The target is anti-sigma F factor from Bacillota.

Target sequence: MDNFMELKVNAVAENEAFVRNTVAAFCAEADPSAEMIGDIKTAVSEAISNCIVHAYKNKGGVAVIKATLSGGAVHIEITDNGGGIADIEKAREAYFTTDAAGERAGIGFTIMEAFMDELRVENNAAGGLSVFMDKKLA

Starting antibody Fv, with each chain numbered sequentially: VH: DVHLQESGPGLVKPSQSLSLTCYVTGYSITGGYELTWIRQFPGNKLEWMGYIDSVGYAEYNPSLKNRISITRDTSKNQFFLKLNSVTAEDTASYYCAASKSTLMGVFDYWGQGTTLTVSS VL: QIVLTQSPAIMSASPGEKVTLTCSASSTVNKYILYWYQQKPGSSPKLWIYSTSNLASGVPARFSGSGSGTSYSLTISSLEAEDGASYFCHQYRGNYATFGGGTKLEIK

All structures, and all reported gains, losses and neutral effects, are computational estimates rather than measurements.

## Variant 1: VH 102 and 103, VL 33

The first variant combines VH Thr102→Ser/Leu103→Asn with VL Ile33→Phe. In the starting design, the initial baseline, Thr102 rests against target Glu16 and Ser45, Leu103 grazes target Arg104, and Ile33 meets target Phe115.

With these substitutions, the binder is predicted to bind much less tightly. No reliable complex emerges. Reduced nonpolar surface in CDR-H3 or crowding near target Phe115 could be responsible.

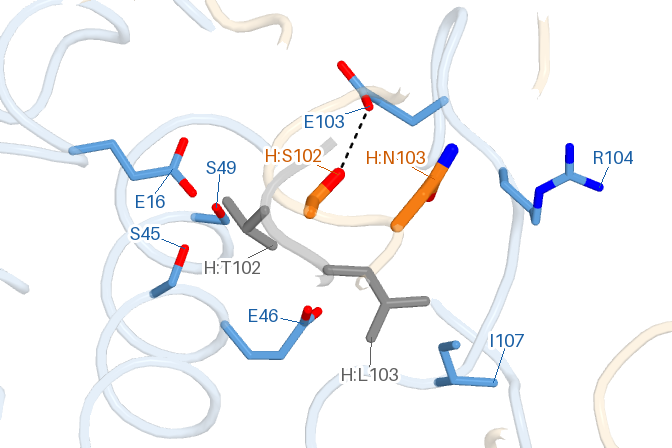
VH Thr102→Ser/Leu103→Asn near target Glu16, Ser45 and Arg104, with old side chains gray, new ones orange and target residues blue. Only one of the repeated predictions is pictured each time, with dashes for its possible hydrogen bonds; some don't hold up in repeat predictions, and the text doesn't count them.

## Variant 2: VL 50, 93 and 94

Next comes VL Tyr50→Glu/Arg93→Lys/Gly94→Asn. Tyr50 hydrogen-bonds to the backbone of target Glu103 and lies against target Arg104. Arg93 contacts target Glu35 and forms a salt bridge with target Asp39, while Gly94 skims target Ala34 and Glu35.

If the binder takes on these changes, its predicted engagement is severely impaired, and its placement becomes uncertain. Glu50 may be repelled by target Glu103, and lysine may poorly reproduce arginine's reach and hydrogen bonding.

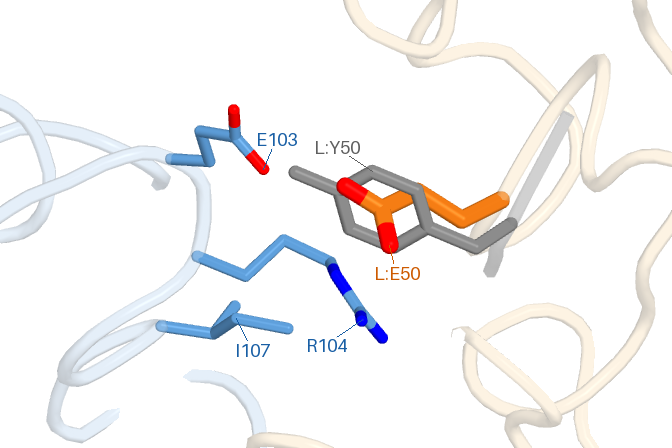
VL Tyr50→Glu, overlaid on the baseline pose, beside target Glu103, Arg104 and Ile107.

## Variant 3: VH 103, VL 32 and 33

Here VH Leu103→Phe accompanies VL Tyr32→Gly/Ile33→Leu. Leu103 lies at the edge of target Arg104, Tyr32 covers target Thr110, Ile111 and Ala114, and Ile33 adjoins target Phe115.

Computed affinity decreases sharply from the baseline, with no dependable binding geometry. Stripping an aromatic ring from a largely nonpolar helical surface is a plausible cause, although the other substitutions may contribute.

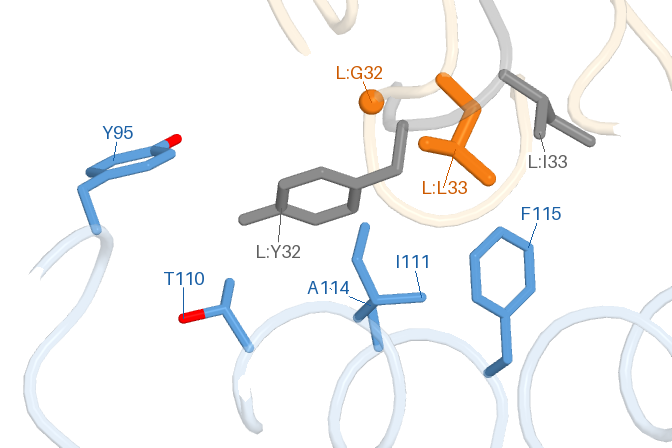
VL Tyr32→Gly/Ile33→Leu, overlaid on the baseline pose, near target Thr110, Ile111, Ala114 and Phe115.

## Variant 4: VL 57, 93 and 95

The substitutions are VL Ser57→Asn/Arg93→Tyr/Asn95→Phe. Ser57 brushes target Glu103, Arg93 pairs with target Asp39, and Asn95 lightly contacts target Ile37, Gly38 and Lys41.

Applied to this binder, they yield a far looser predicted binder whose position is unresolved. Tyrosine cannot form the salt bridge, and Phe95 may be too bulky so near the target helix.

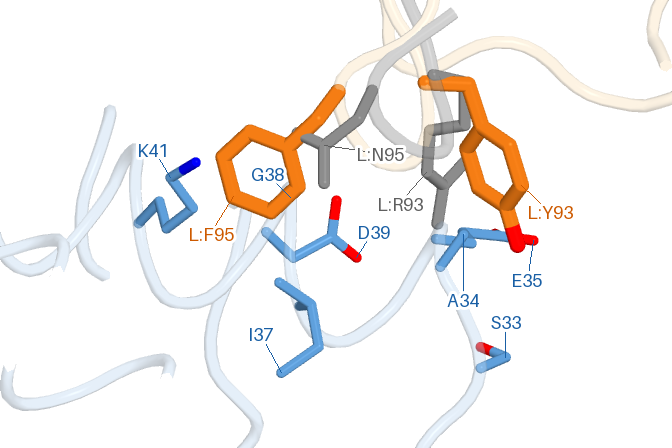
VL Arg93→Tyr/Asn95→Phe, overlaid on the baseline pose, near target Glu35, Gly38, Asp39 and Lys41.

## Variant 5: VH 33 and 108, VL 50

VH Tyr33→Trp/Asp108→Glu is joined by VL Tyr50→Thr. Tyr33 only brushes target Glu16, Asp108 forms a salt bridge with target Arg104, and Tyr50 engages target Glu103 and Arg104.

In silico, affinity declines steeply relative to the baseline. Without a trustworthy complex the cause stays open: threonine may be too short to reach the target strand, or tryptophan too large for its site.

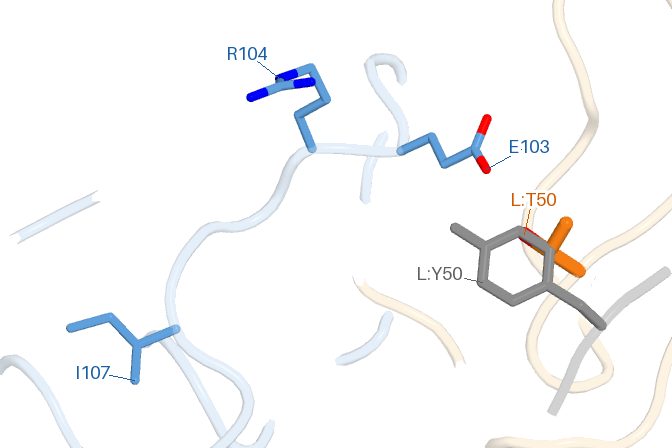
VL Tyr50→Thr beside target Glu103, Arg104 and Ile107.

## Variant 6: VH 54, VL 33 and 53

This variant carries VH Ser54→Tyr and VL Ile33→Trp/Ser53→Ile. Ser54 skims target Glu14 and Ala17, Ile33 sits against target Phe115, and Ser53 grazes target Tyr95.

With these changes, the modelled binder appears to bind much less tightly and finds no convincing orientation. Every replacement adds bulk, suggesting that a light contact need not mean spare room.

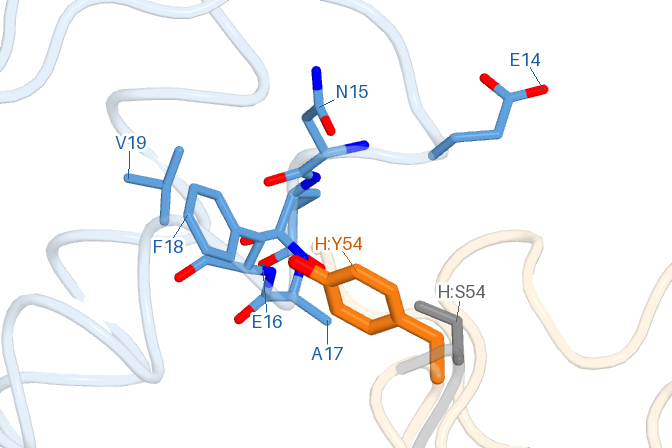
VH Ser54→Tyr, overlaid on the baseline pose, near target Glu14, Ala17 and Phe18.

## Variant 7: VH 55, VL 32

VH Val55→Leu is paired with VL Tyr32→Gly. Val55 rests on target Ala17, and Tyr32 spans target Thr110, Ile111 and Ala114.

If the binder adopts both, its engagement is expected to be greatly impaired, and no reliable placement is found. The substitution shared with variant 3 casts suspicion on losing the tyrosine ring, though Leu55 is not tested alone.

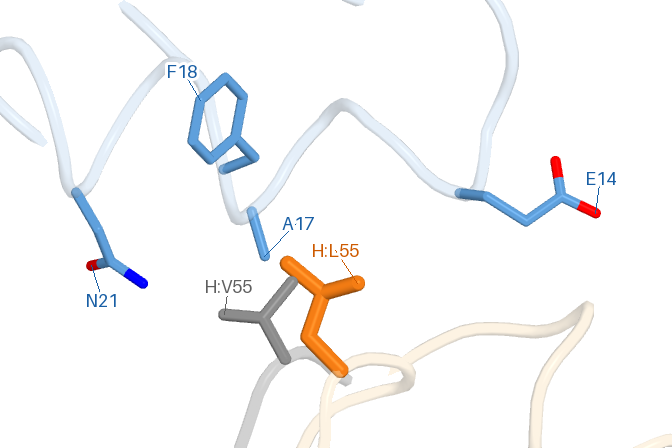
VH Val55→Leu near target Ala17, Phe18 and Asn21.

## Variant 8: VL 30 and 32

VL Asn30→Phe/Tyr32→Asn exchanges polar and aromatic character within CDR-L1. Asn30 touches target Phe115, while Tyr32 occupies the adjoining helical surface around target Ile111.

Predicted affinity falls far below the baseline, leaving the complex poorly defined. A ring at position 30 apparently cannot compensate for removing the one at 32.

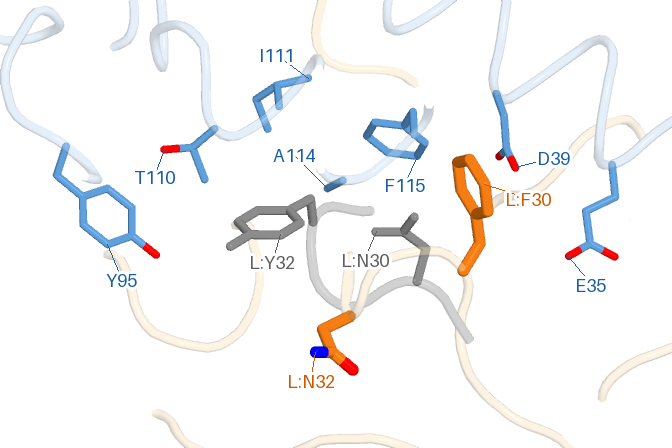
VL Asn30→Phe/Tyr32→Asn, overlaid on the baseline pose, near target Thr110, Ile111, Ala114 and Phe115.

## Variant 9: VH 57 and 104, VL 30

VH Tyr57→Phe/Met104→Arg is combined with VL Asn30→Phe. Tyr57 lies against target Asn21, Met104 against target Thr42, and Asn30 against target Phe115.

The combination yields a tighter predicted binder and becomes the baseline. Phe57 keeps the contact with target Asn21. VH Arg104 hydrogen-bonds to target Thr42 and the backbone of target Gly38, perhaps offsetting its closeness to the positive target Arg20 and Lys41. Phe30 covers target Phe115 and Ala114, taking over the latter from VL Tyr32, and VH Glu59 gains a salt bridge to target Lys41. Credit cannot be divided, but Phe30 is evidently acceptable when Tyr32 remains.

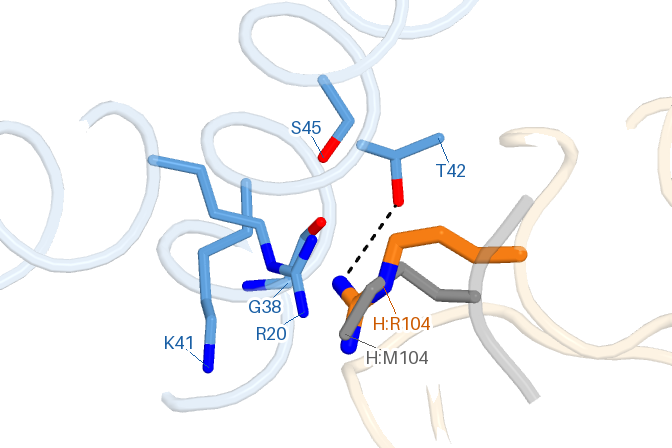
VH Met104→Arg among target Arg20, Gly38, Lys41 and Thr42.

## Variant 10: VH 57 and 104, VL 57

The changes are VH Phe57→Tyr/Arg104→Lys and VL Ser57→Gly. Phe57 contacts target Asn21, VH Arg104 bonds to target Gly38 and Thr42, and Ser57 brushes target Glu103.

In silico, affinity drops far below the baseline. Tyr57 shifts to target Ala17 and Arg20, Lys104 merely grazes target Thr42 and Glu46, and Gly57 makes no lasting contact. VH Glu34, Tyr51 and Asp53 lose their bonds to target Arg20, Lys41 and Asn21, respectively. Lysine may retain arginine's electrostatic penalty without its compensating hydrogen bonds.

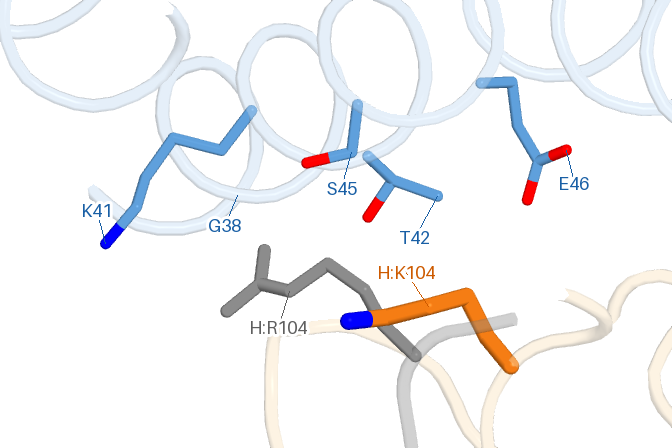
VH Arg104→Lys near target Gly38, Thr42 and Glu46.

## Variant 11: VH 53 and 103

In VH Asp53→Gln/Leu103→Ile, the original aspartate forms a salt bridge with target Arg20 and a hydrogen bond with target Asn21. The leucine, in this baseline, nestles against target Ile111.

With this pair, the binder is predicted to bind far less tightly, without a dependable arrangement. Glutamine removes the charge complementing target Arg20, and isoleucine's branching near the backbone may disturb CDR-H3.

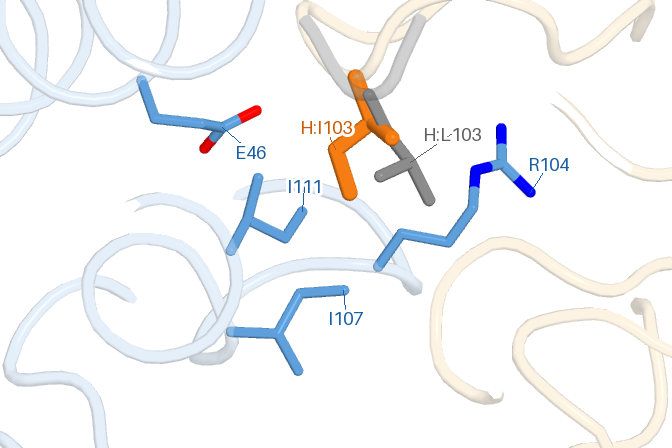
VH Leu103→Ile near target Arg104, Ile107 and Ile111.

## Variant 12: VH 31 and 51, VL 30

VH Gly31→Asp/Tyr51→Ser is tested with VL Phe30→His. Gly31 skims target Ala13, Tyr51 hydrogen-bonds to target Lys41, and Phe30 covers target Ala114 and Phe115.

If the binder takes these on, its computed engagement is strongly impaired. Asp31 sits near the similarly charged target Glu14, Ser51 loses sustained contact, and His30 retains only target Phe115. Repulsion, insufficient reach and reduced nonpolar coverage could all contribute.

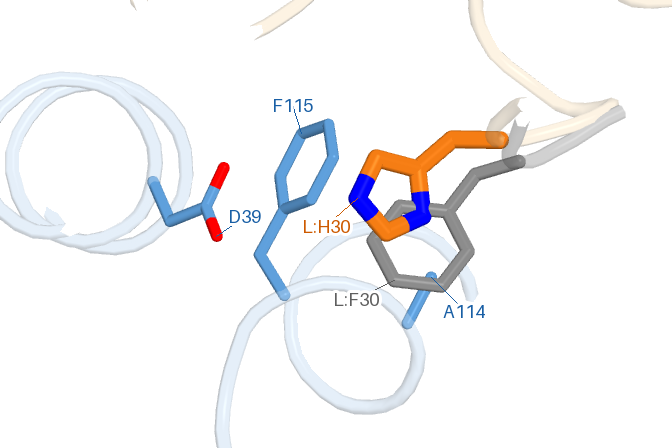
VL Phe30→His near target Asp39, Ala114 and Phe115.

## Variant 13: VH 102 and 108, VL 32

VH Thr102→Gly/Asp108→Ala accompanies VL Tyr32→Asn. Thr102 now hydrogen-bonds to target Glu46, Asp108 pairs with target Arg104, and Tyr32 lies on target Thr110 and Ile111.

Modelled affinity decreases greatly against the baseline, and no credible complex forms. The loss of Tyr32 is again a suspect, while glycine removes a hydroxyl and may make CDR-H3 too flexible.

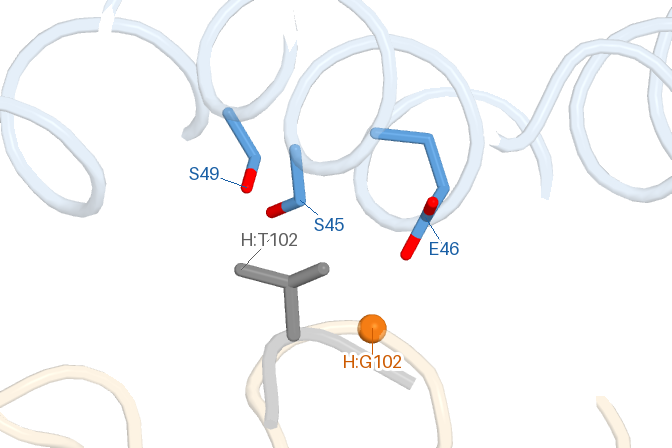
VH Thr102→Gly near target Ser45, Glu46 and Ser49.

## Variant 14: VH 34 and 101

VH Glu34→Asp/Ser101→Gly shortens two side chains. Glu34 forms a salt bridge with target Arg20, whereas Ser101 only grazes target Arg104.

These substitutions yield a tighter predicted binder, which becomes the baseline. Asp34 preserves the salt bridge, Gly101 has no persistent target contact, and VH Lys100 gains a backbone hydrogen bond to target Arg104. The shorter acid may hold its partner more rigidly, or glycine may let the loop settle.

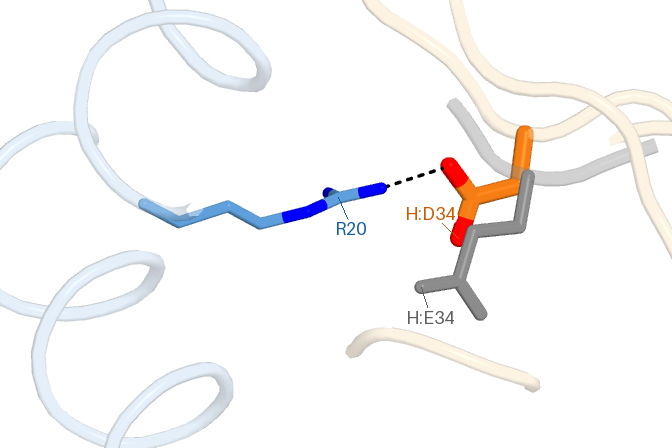
VH Glu34→Asp beside target Arg20.

## Variant 15: VL 50 and 57

The substitutions are VL Tyr50→Lys/Ser57→Asn. Tyr50 lies along target Glu103 and Arg104 and bonds to the former's backbone. Ser57 now makes a backbone hydrogen bond with target Glu103.

In silico, affinity is about on par with the baseline, which is retained. Lys50 bonds to the backbone of target Gly102, while Asn57 disengages. VH Lys100 and Asp108 lose their bonds to target Arg104, and VH Leu103 leaves target Ile107. The contacts do not explain why these losses cost so little, but this region seems adaptable.

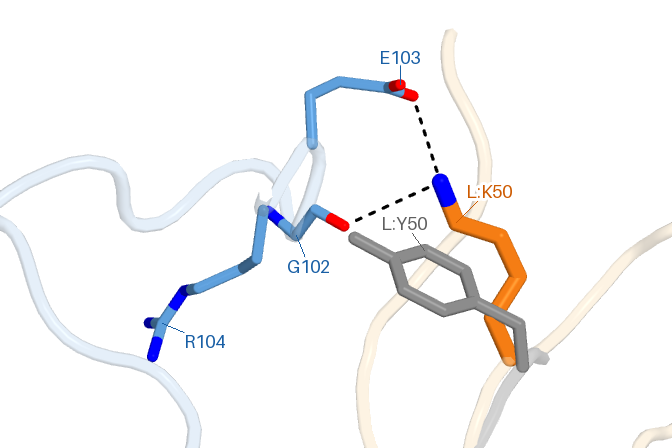
VL Tyr50→Lys beside target Gly102, Glu103 and Arg104.

## Variant 16: VH 101 and 108, VL 50

VH Gly101→Leu/Asp108→Lys is combined with VL Tyr50→Leu. Gly101 has no stable partner, Asp108 pairs with target Arg104 but lies near the negative target Glu103, and Tyr50 contacts both.

With these substitutions, the binder is predicted to bind more tightly, and all three are kept. Leu101 settles among target Ala13, Glu16, Ser49 and Ile52, adding a backbone hydrogen bond to Ser49. Lys108 brushes target Ala101 and Glu103, and Leu50 rests on target Arg104. VH Lys100 trades its bond to target Arg104 for a salt bridge with target Glu103. Contacts of VH Leu103 with target Ile107 and VL Phe30 with target Phe115 disappear. Burial of Leu101 and relief of repulsion plausibly outweigh the losses, although neither is isolated.

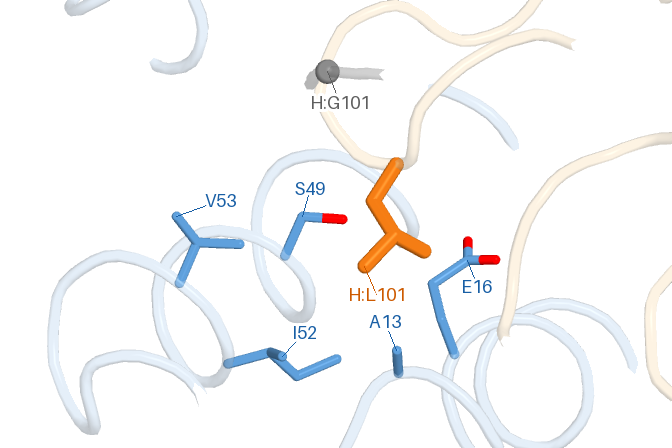
VH Gly101→Leu, with the previous binder overlaid on the new pose, among target Ala13, Glu16, Ser49, Ile52 and Val53.

## What the predictions favor

Variant 16 is the best design overall, with a confidently modelled interface and far stronger predicted binding than the start. It carries VH Glu34→Asp/Tyr57→Phe/Ser101→Leu/Met104→Arg/Asp108→Lys and VL Asn30→Phe/Tyr50→Leu.

Final sequence: VH: DVHLQESGPGLVKPSQSLSLTCYVTGYSITGGYDLTWIRQFPGNKLEWMGYIDSVGFAEYNPSLKNRISITRDTSKNQFFLKLNSVTAEDTASYYCAASKLTLRGVFKYWGQGTTLTVSS VL: QIVLTQSPAIMSASPGEKVTLTCSASSTVFKYILYWYQQKPGSSPKLWILSTSNLASGVPARFSGSGSGTSYSLTISSLEAEDGASYFCHQYRGNYATFGGGTKLEIK

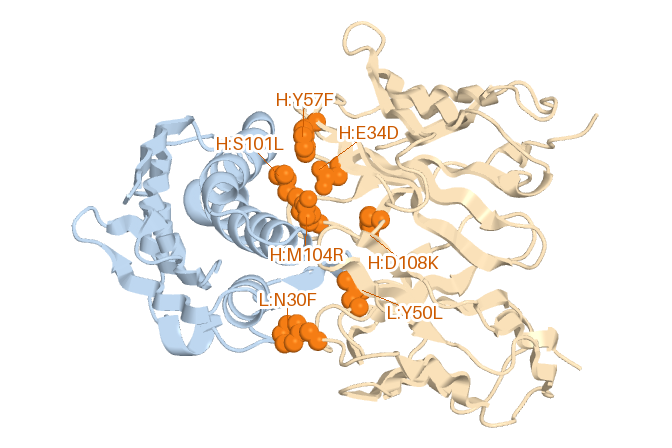
The final complex, with the target pale blue, the binder pale orange and side chains differing from the start as orange spheres.

Because substitutions come in groups, individual preferences remain inferences. The predictions favor acids at VH 34 and 53 facing target Arg20, VH Tyr51 and Glu59 facing target Lys41, VH Lys100 facing target Glu103, and VL Arg93 facing target Asp39. At VH 104 they favor arginine, which can hydrogen-bond to target Thr42 despite nearby positive charge.

Favored nonpolar contacts place VH Leu101 beside target Ala13 and Ile52, VH Val55 on target Ala17 and Phe18, and VH Leu103 along target Glu103 and Arg104. VL Phe30, Tyr32 and Ile33 together cover the target helix from Ile107 to Phe115. VL 50 accommodates leucine or lysine, and the VH 108 salt bridge appears dispensable.

The predictions argue against removing the VL Tyr32 ring, shrinking VH Thr102 or Tyr51, and placing an acid near target Glu14. They also discourage seemingly conservative replacements of VH Leu103, VH Arg104, VL Ile33 and VL Arg93, where shape and hydrogen-bonding geometry appear to matter as well as charge or hydrophobicity.